Designing a Minibinder for a CheW-like Domain

The target is a bacterial protein containing a CheW-like domain, and the binder is a 70-residue miniprotein.

Target sequence: MKPEGASNSKPRKARRTEQLILFNVGAHRFAIAANAVHEIRSTDSLAGASAALAQTELPHVQHMIHRGKRTYFVVHGGDHFQLPAARPTLVLVLRDSRVAVLVDAIDRMATISRLYALPRAFSGDERQWYRGLALIEDRVVPVVNPSGFLSDKDVQRLDEYAAIAAEHITPVEGSIPV

Starting binder: MKFFISPFPGWRLAVVFIRYPGDEEPEVEAIDPDNEEGRKELEELIEAVKEAGDEENLEILEEFWKRNFE

Structure prediction before any mutation:
């Protein structure tokens, strides 16, 4: 007889859930934490708001946009994930970030209770691109690392290019970025 | 035994979740076609998926094979 019931209970496994936005790039499905996305906009709605970044060493980042007080470096999702079939229509403006990502479409929201680690076959830069893997509707979906698009060094370098481009533009009162 | 298989973006890897009977959680593997062990693993997976009659995953694996070896 096991008299183990009184004080021998294991802590219950924490069952935290996470909301994800499912999106597509080049006919592949990805996910990103919903709380990592500040805003979703059509690329058409930003056509007049972008500024080119000349001669950067980061060819997947050739534009920036201004949204309120912040500037965002536009990362082409197709170039980042190496998916030449990508046809971007939307921009994901990331929360607490200097990154806005071009993606093909938003599918829907999903909830997961488990994020799986990347197997060892994932190597190099891929390990920075993803937080892990999710099983959604019986399909494996990579969950993107919002911090994996640009390093801090990349952002610093891009800020230098942006500062040079802005030197011949005189700010007006009330439009000075913070 | 249930399989959940996706070609990883760019068709570089096949990511496989395998849920064995009686297990609550799946095992996760990835097949890299660029090494000899990966090719053998893919051949074995294709046969296992055929034996299970899993037509949807078989189509995924056959496309993955075509893109990497044909």
């Amino acid at each position: 007889m096991k008299p183990e019931g009184a004080s021998n209970s294991k802590p219950r496994k924490a069952r935290r859930t996470e909301q994800l936005i499912l999106f597509n790039v080049g006919a592949h499905r990805f996910a990103i934490a919903a709380n990592a996305v500040h805003e979703i906009r059509s690329t058409d709605s930003l056509a007049g708001a972008s500024a080119a970044l000349a001669q950067t060493e980061l060819p997947h980042v050739q534009h920036m946009i201004h949204r309120g007080k912040r500037t965002y470096f536009v990362v082409h999702g197709g170039d980042h994930f190496q998916l030449p079939a990508a046809r971007p229509t939307l921009v994901l403006v990331l929360r607490d970030s200097r990154v806005a990502v071009l993606v093909d479409a938003i599918d829907r929201m999903a909830t997961i209770s488990r994020l799986y680690a990347l197997p060892r076959a994932f190597s190099g830069d891929e390990r920075q691109w993803y937080r892990g893997l999710a099983l959604i509707e019986d399909r494996v979906v990579p969950v993107v690392n919002p911090s994996g698009f640009l390093s801090d060094k990349d952002v610093q370098r891009l800020d230098e290019y942006a500062a040079i481009a802005a030197e011949h533009i005189t700010p007006v009162e009330g439009s000075i970025p913070v | 035994m249930k399989f959940f298989i996706s070609p990883f973006p760019g068709w570089r890897l096949a990511v496989v979740f395998i849920r064995y009977p009686g297990d609550e959680e799946p095992e996760v593997e990835a097949i890299d076609p660029d090494n000899e062990e990966g090719r053998k693993e893919l051949e074995e997976l294709i046969e296992a998926v055929k034996e299970a009659g899993d037509e949807e995953n078989l189509e995924i694996l056959e496309e993955f094979w075509k893109r990497n070896f044909e």

The site on the target includes the strand residues L133, L135, V140 and P142, a loop carrying Y116, P119, A121 and F122, and charged residues such as R114, E126 and R139. All structures and outcomes here come from computation, so they are plausible predictions that no experiment has checked.

Problem. Binder I5, in the first strand, has no lasting target contact, while F17, in the second, lies against target Y116, L133, L135 and V140. What does I5L+F17Y do?

Solution. The mutant ranks lower than the start. L5 only grazes target R139, Y17 loses L133, and binder E25 loses its hydrogen bond to Y116. A hydroxyl may sit poorly among these greasy side chains, though either replacement could be responsible.

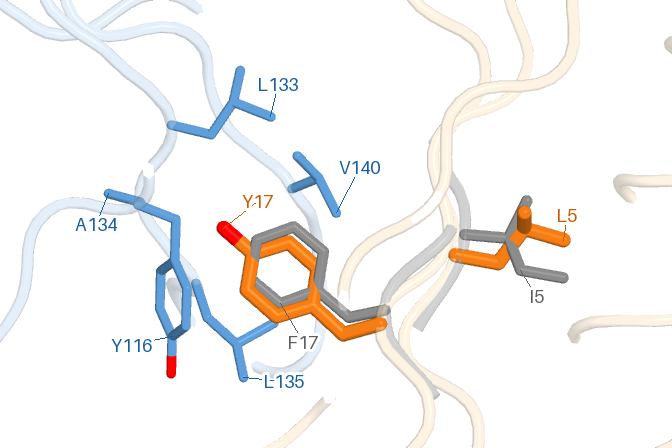
I5L+F17Y near target Y116, L133, L135 and V140, with old side chains in gray, new ones in orange and target residues in blue. The close-ups each come from a single predicted structure, whose polar contacts are dashed; the description keeps to bonds found in a majority of the models.

Problem. What if binder F17, on that same hydrophobic patch, is changed alone, by F17M?

Solution. This is a better predicted binder, and it becomes the best design so far. M17 keeps target Y116, L135 and V140, although both it and binder F8 lose L133. Lost contacts do not explain a gain, but flexible methionine may fit the patch more comfortably than a rigid ring.

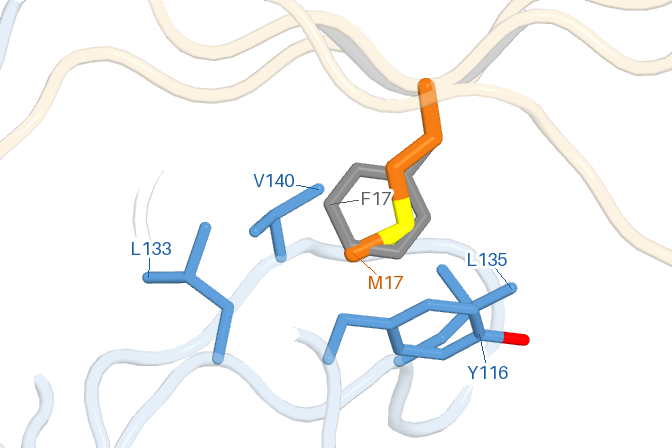
F17M with target Y116, L133, L135 and V140.

Problem. Binder F4, in the first strand, rests on target L135 and D138. Can F4L do the same job?

Solution. The mutant scores below the best design so far. L4 reaches the same residues, but binder V15 loses target F122. The broad ring probably covers this spot better than leucine does.

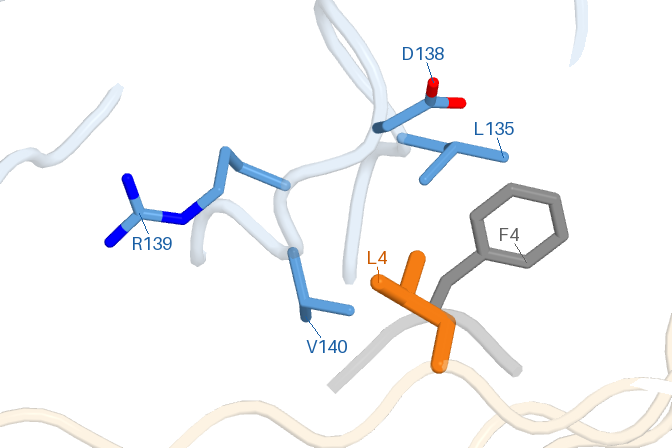
F4L with target L135, D138, R139 and V140.

Problem. Binder L13 sits in a loop, against target A121 and F122. How does L13P fare?

Solution. It ranks far lower, and the binder can no longer be placed on the target with confidence. Proline shortens the hydrophobic side chain and restricts the backbone, and either could unsettle the loop.

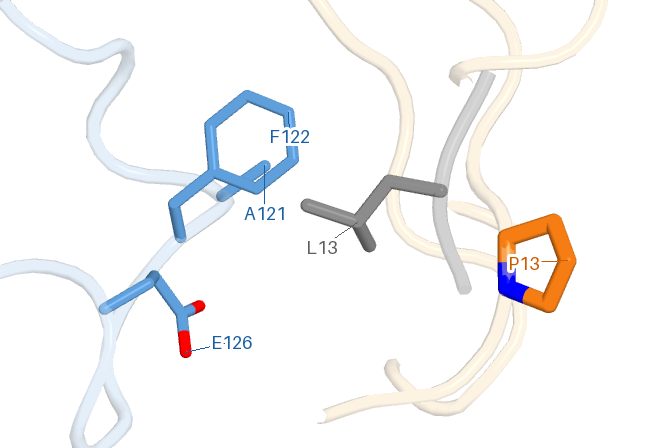
L13P with target A121, F122 and E126.

Problem. In the same binder loop, P9 touches target H28, F30, L83 and P142. What follows from P9L?

Solution. The ranking is essentially unchanged, so P9 stays. L9 moves to target F122, E126 and W129, while binder F8 gives up Y130 and gains L133 and V140. The loop seems to trade one set of contacts for another of similar worth.

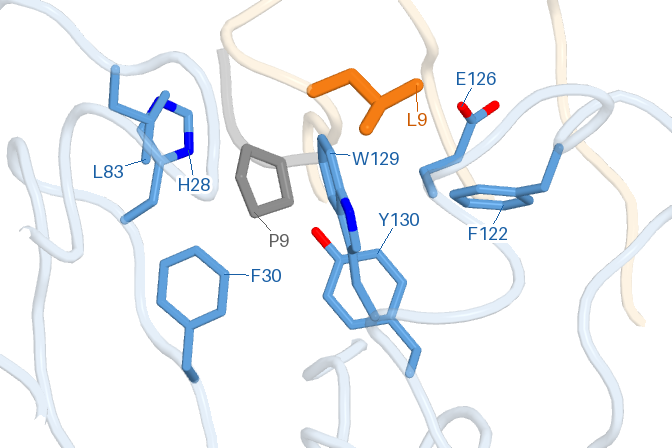
P9L with target H28, F30, L83, F122, E126 and W129.

Problem. Binder A30, in the third strand, meets target P119. What happens with A30I?

Solution. The mutant is expected to be a much weaker binder. I30 contacts target F122 instead, and the whole binder shifts. Its A14 and V16 gain contacts, but its L13 and V15 lose F122, and G10 loses a backbone hydrogen bond to target H28. The branched side chain probably needs more room than there is.

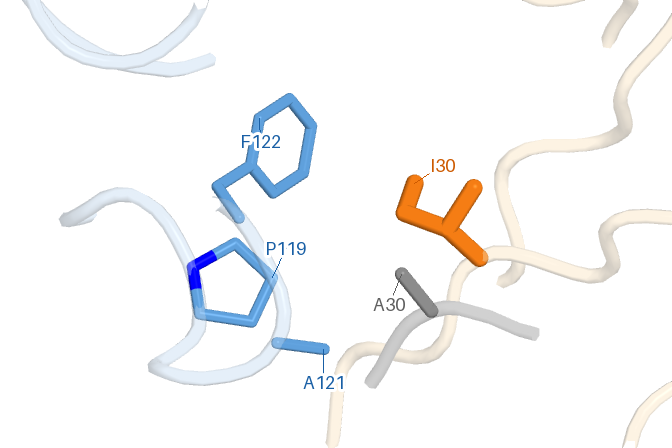
A30I with target P119, A121 and F122.

Problem. And what if A30Y puts an aromatic ring in place of that methyl group beside target P119?

Solution. This ranks lower than the best design so far. Y30 keeps P119 and adds target A121, and new contacts appear elsewhere, including a hydrogen bond from binder N57 to target R139. Yet binder V15 again loses F122. Both results suggest that bulk here disturbs the neighboring fit.

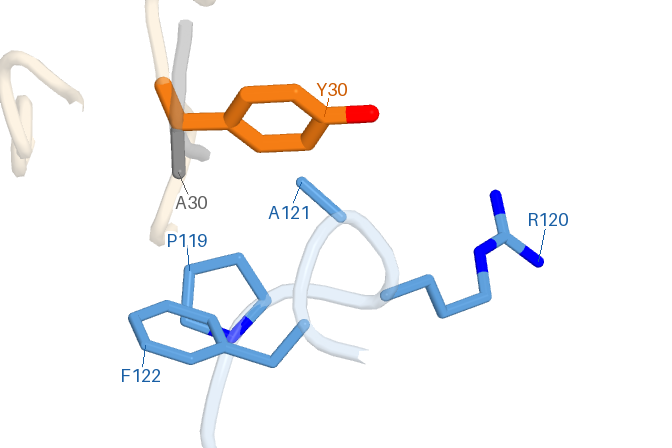
A30Y with target P119, R120, A121 and F122.

Problem. Binder S6, in the first strand, touches target V140 and hydrogen-bonds to its backbone. Binder E25, in a loop, forms a salt bridge with target R114 and a hydrogen bond with Y116. What comes of S6L+E25D?

Solution. The pair scores above the best design so far and is carried forward. L6 gives up the hydrogen bond but spans target V140 and P142. D25 pairs with target R15 and lies against Y116, keeping that hydrogen bond. Binder V15 and M17 gain L133, while G10 loses its bond to H28. Fuller hydrophobic cover may help, but the two contributions cannot be separated.

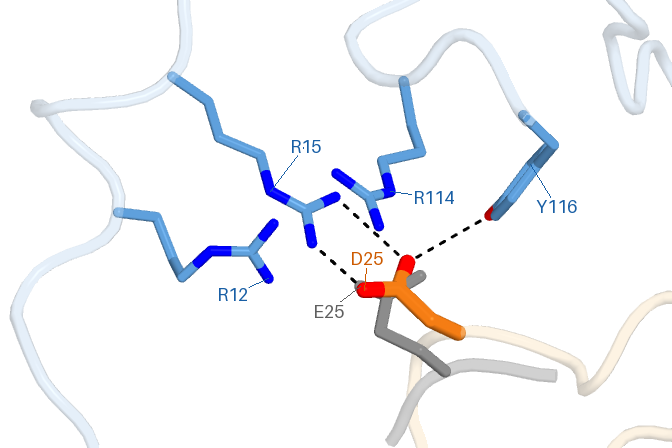
E25D with the target's R12, R15, R114 and Y116.

Problem. Binder L6 now covers target V140 and P142, and E56, in the second helix, forms a salt bridge with target R139. How does L6V+E56K compare?

Solution. It is a poorer predicted binder. V6 reaches only V140, and K56 puts a positive charge near the positive R139. Binder P9 also loses H28, and V15 loses L133. Shorter reach and charge repulsion are both plausible causes.

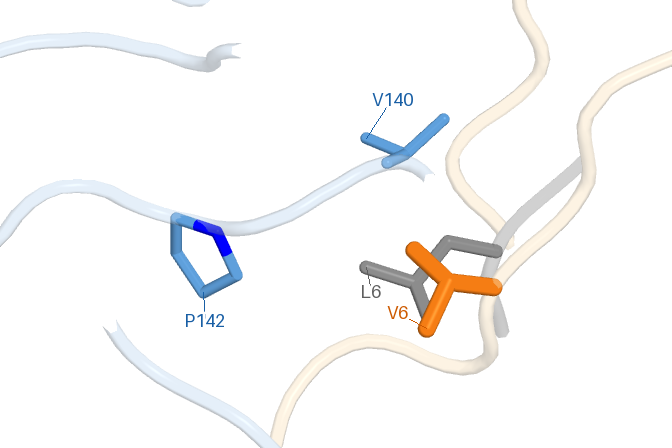
L6V with target V140 and P142.

Problem. The binder's loop residue F8 nestles among target F122, Y130 and P142, while M17 contacts Y116, L133, L135 and V140. What does F8M+M17I bring?

Solution. The mutant scores far below the best design so far. M8 exchanges P142 for L133, I17 keeps only L135 and V140, and binder D25 loses both its hydrogen bond to Y116 and its close fit against it. Losing a ring among aromatic neighbors could matter, as could loosening the hold on Y116.

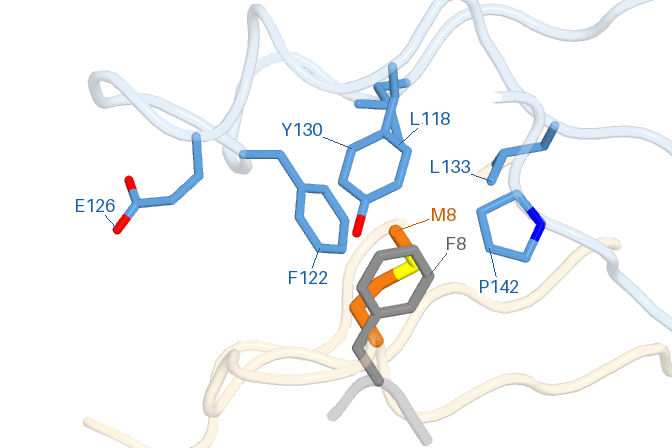
F8M with target F122, Y130, L133 and P142.

Problem. Binder F4 lies on target L135 and D138, and the loop residue E24 forms a salt bridge with the target's R12. What about F4P+E24M?

Solution. The ranking falls sharply, and no reliable arrangement of the complex emerges. Proline removes the ring and lacks the backbone NH used in strand pairing, while methionine cannot form a salt bridge. Either could contribute.

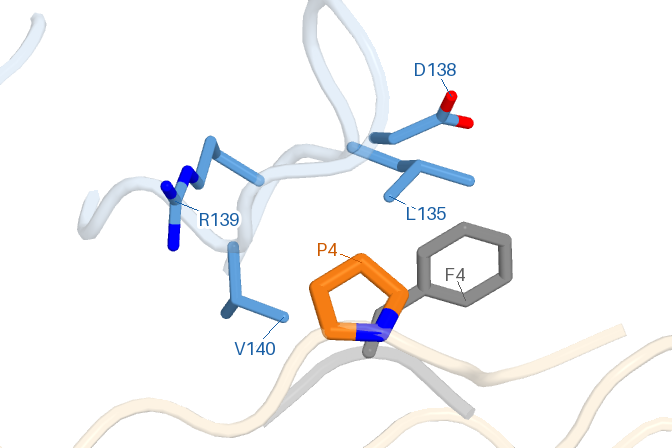
F4P with target L135, D138, R139 and V140.

Problem. Binder P26, in the loop before the third strand, leans on target Y116. What is the effect of P26V?

Solution. The mutant is expected to be a stronger binder and becomes the best design so far. V26 still lies against Y116 and adds a backbone hydrogen bond to it. Unlike proline, valine has a backbone NH to donate, which may account for the gain.

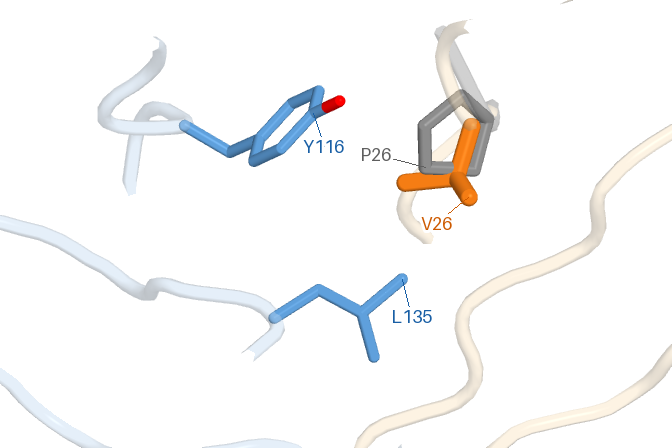
P26V with target Y116 and L135.

Problem. Binder A14, in the second strand, makes no persistent target contact. Does A14L change anything?

Solution. It ranks about level with the best design so far and is not kept. L14 also stays clear of the target, which probably explains the tolerance, although binder V15 loses L133 and V140.

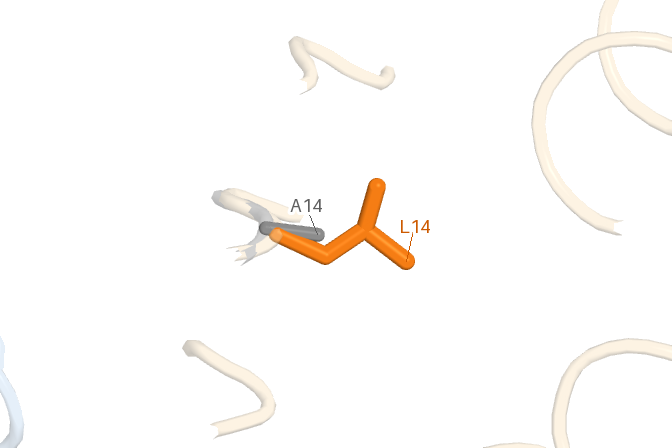
A14L, with no target residue near enough to draw.

Problem. With binder L6 bridging target V140 and P142, what does L6V do by itself?

Solution. This is a much poorer predicted binder. V6 again misses P142, binder V15 loses L133 and V140, and D25 loses its hydrogen bond to Y116. With the replacement isolated, we can infer that leucine's reach helps seat the wider interface.

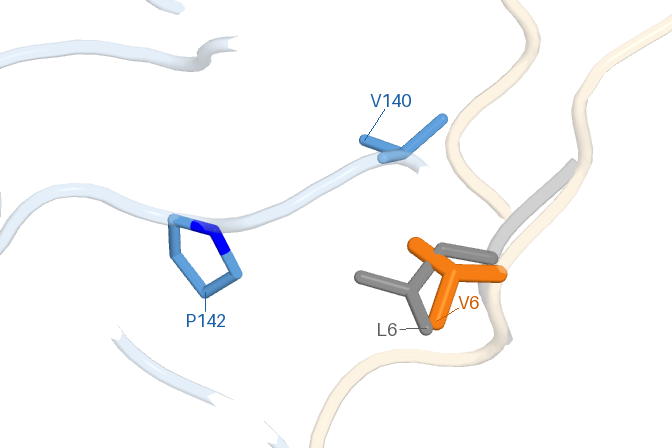
L6V with target V140 and P142.

Problem. Binder F8 contacts target F122, Y130 and P142, and in the same loop binder R12 forms a salt bridge with target E126. Where does F8Y+R12P land?

Solution. It ranks lower. Y8 moves to target H28, binder W11 takes over the place F8 held, and P12 has no lasting target contact. Binder P9 loses L83, V15 loses V140, and D25 loses its bond to Y116. The loop appears to rearrange, whether because of the hydroxyl, the proline or both.

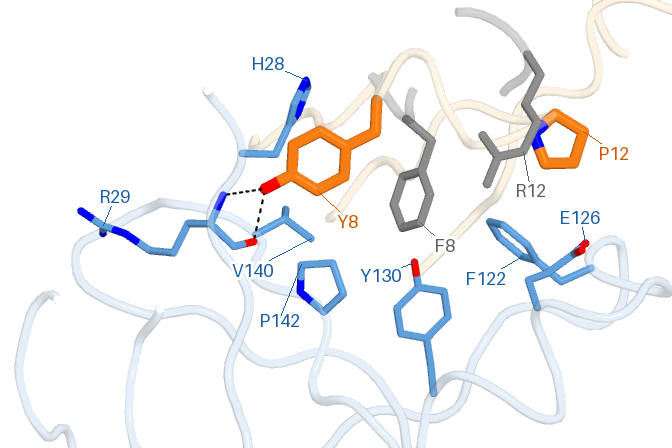
F8Y+R12P with target H28, F122, E126, Y130 and P142.

The best design overall carries S6L+F17M+E25D+P26V. It ranks far higher than the start, and its interface is predicted with confidence.

Final binder: MKFFILPFPGWRLAVVMIRYPGDEDVEVEAIDPDNEEGRKELEELIEAVKEAGDEENLEILEEFWKRNFE

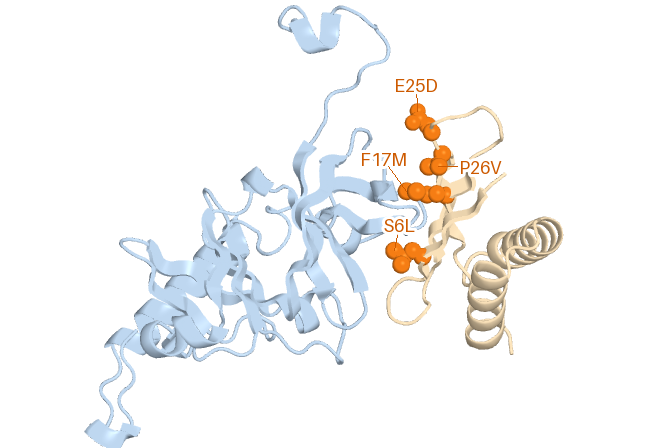
The final complex, with the target in pale blue, the binder in pale orange and side chains that differ from the start as orange spheres.

What, then, does this target want? The predictions favor well-fitted hydrophobic side chains along the binder's strands: phenylalanine at 4 over target L135, leucine at 6 reaching V140 and P142, and methionine at 17 among Y116, L133, L135 and V140, with V15 and V28 completing the surface. In the binder's loop, they favor keeping F8 and L13 against target F122, while position 9 accepts proline or leucine.

Target Y116 is best served by valine at binder position 26, which adds a backbone hydrogen bond. The favored charges are complementary: binder D25 near target R15 and R114, binder R12 near E126, and binder E56 near R139, though none was changed alone. The predictions argue against bulk at binder position 30, valine at 6, leucine at 4 and proline at 13, and, less certainly because the replacements came in pairs, against proline at 4 or 12 and tyrosine at 8 or 17.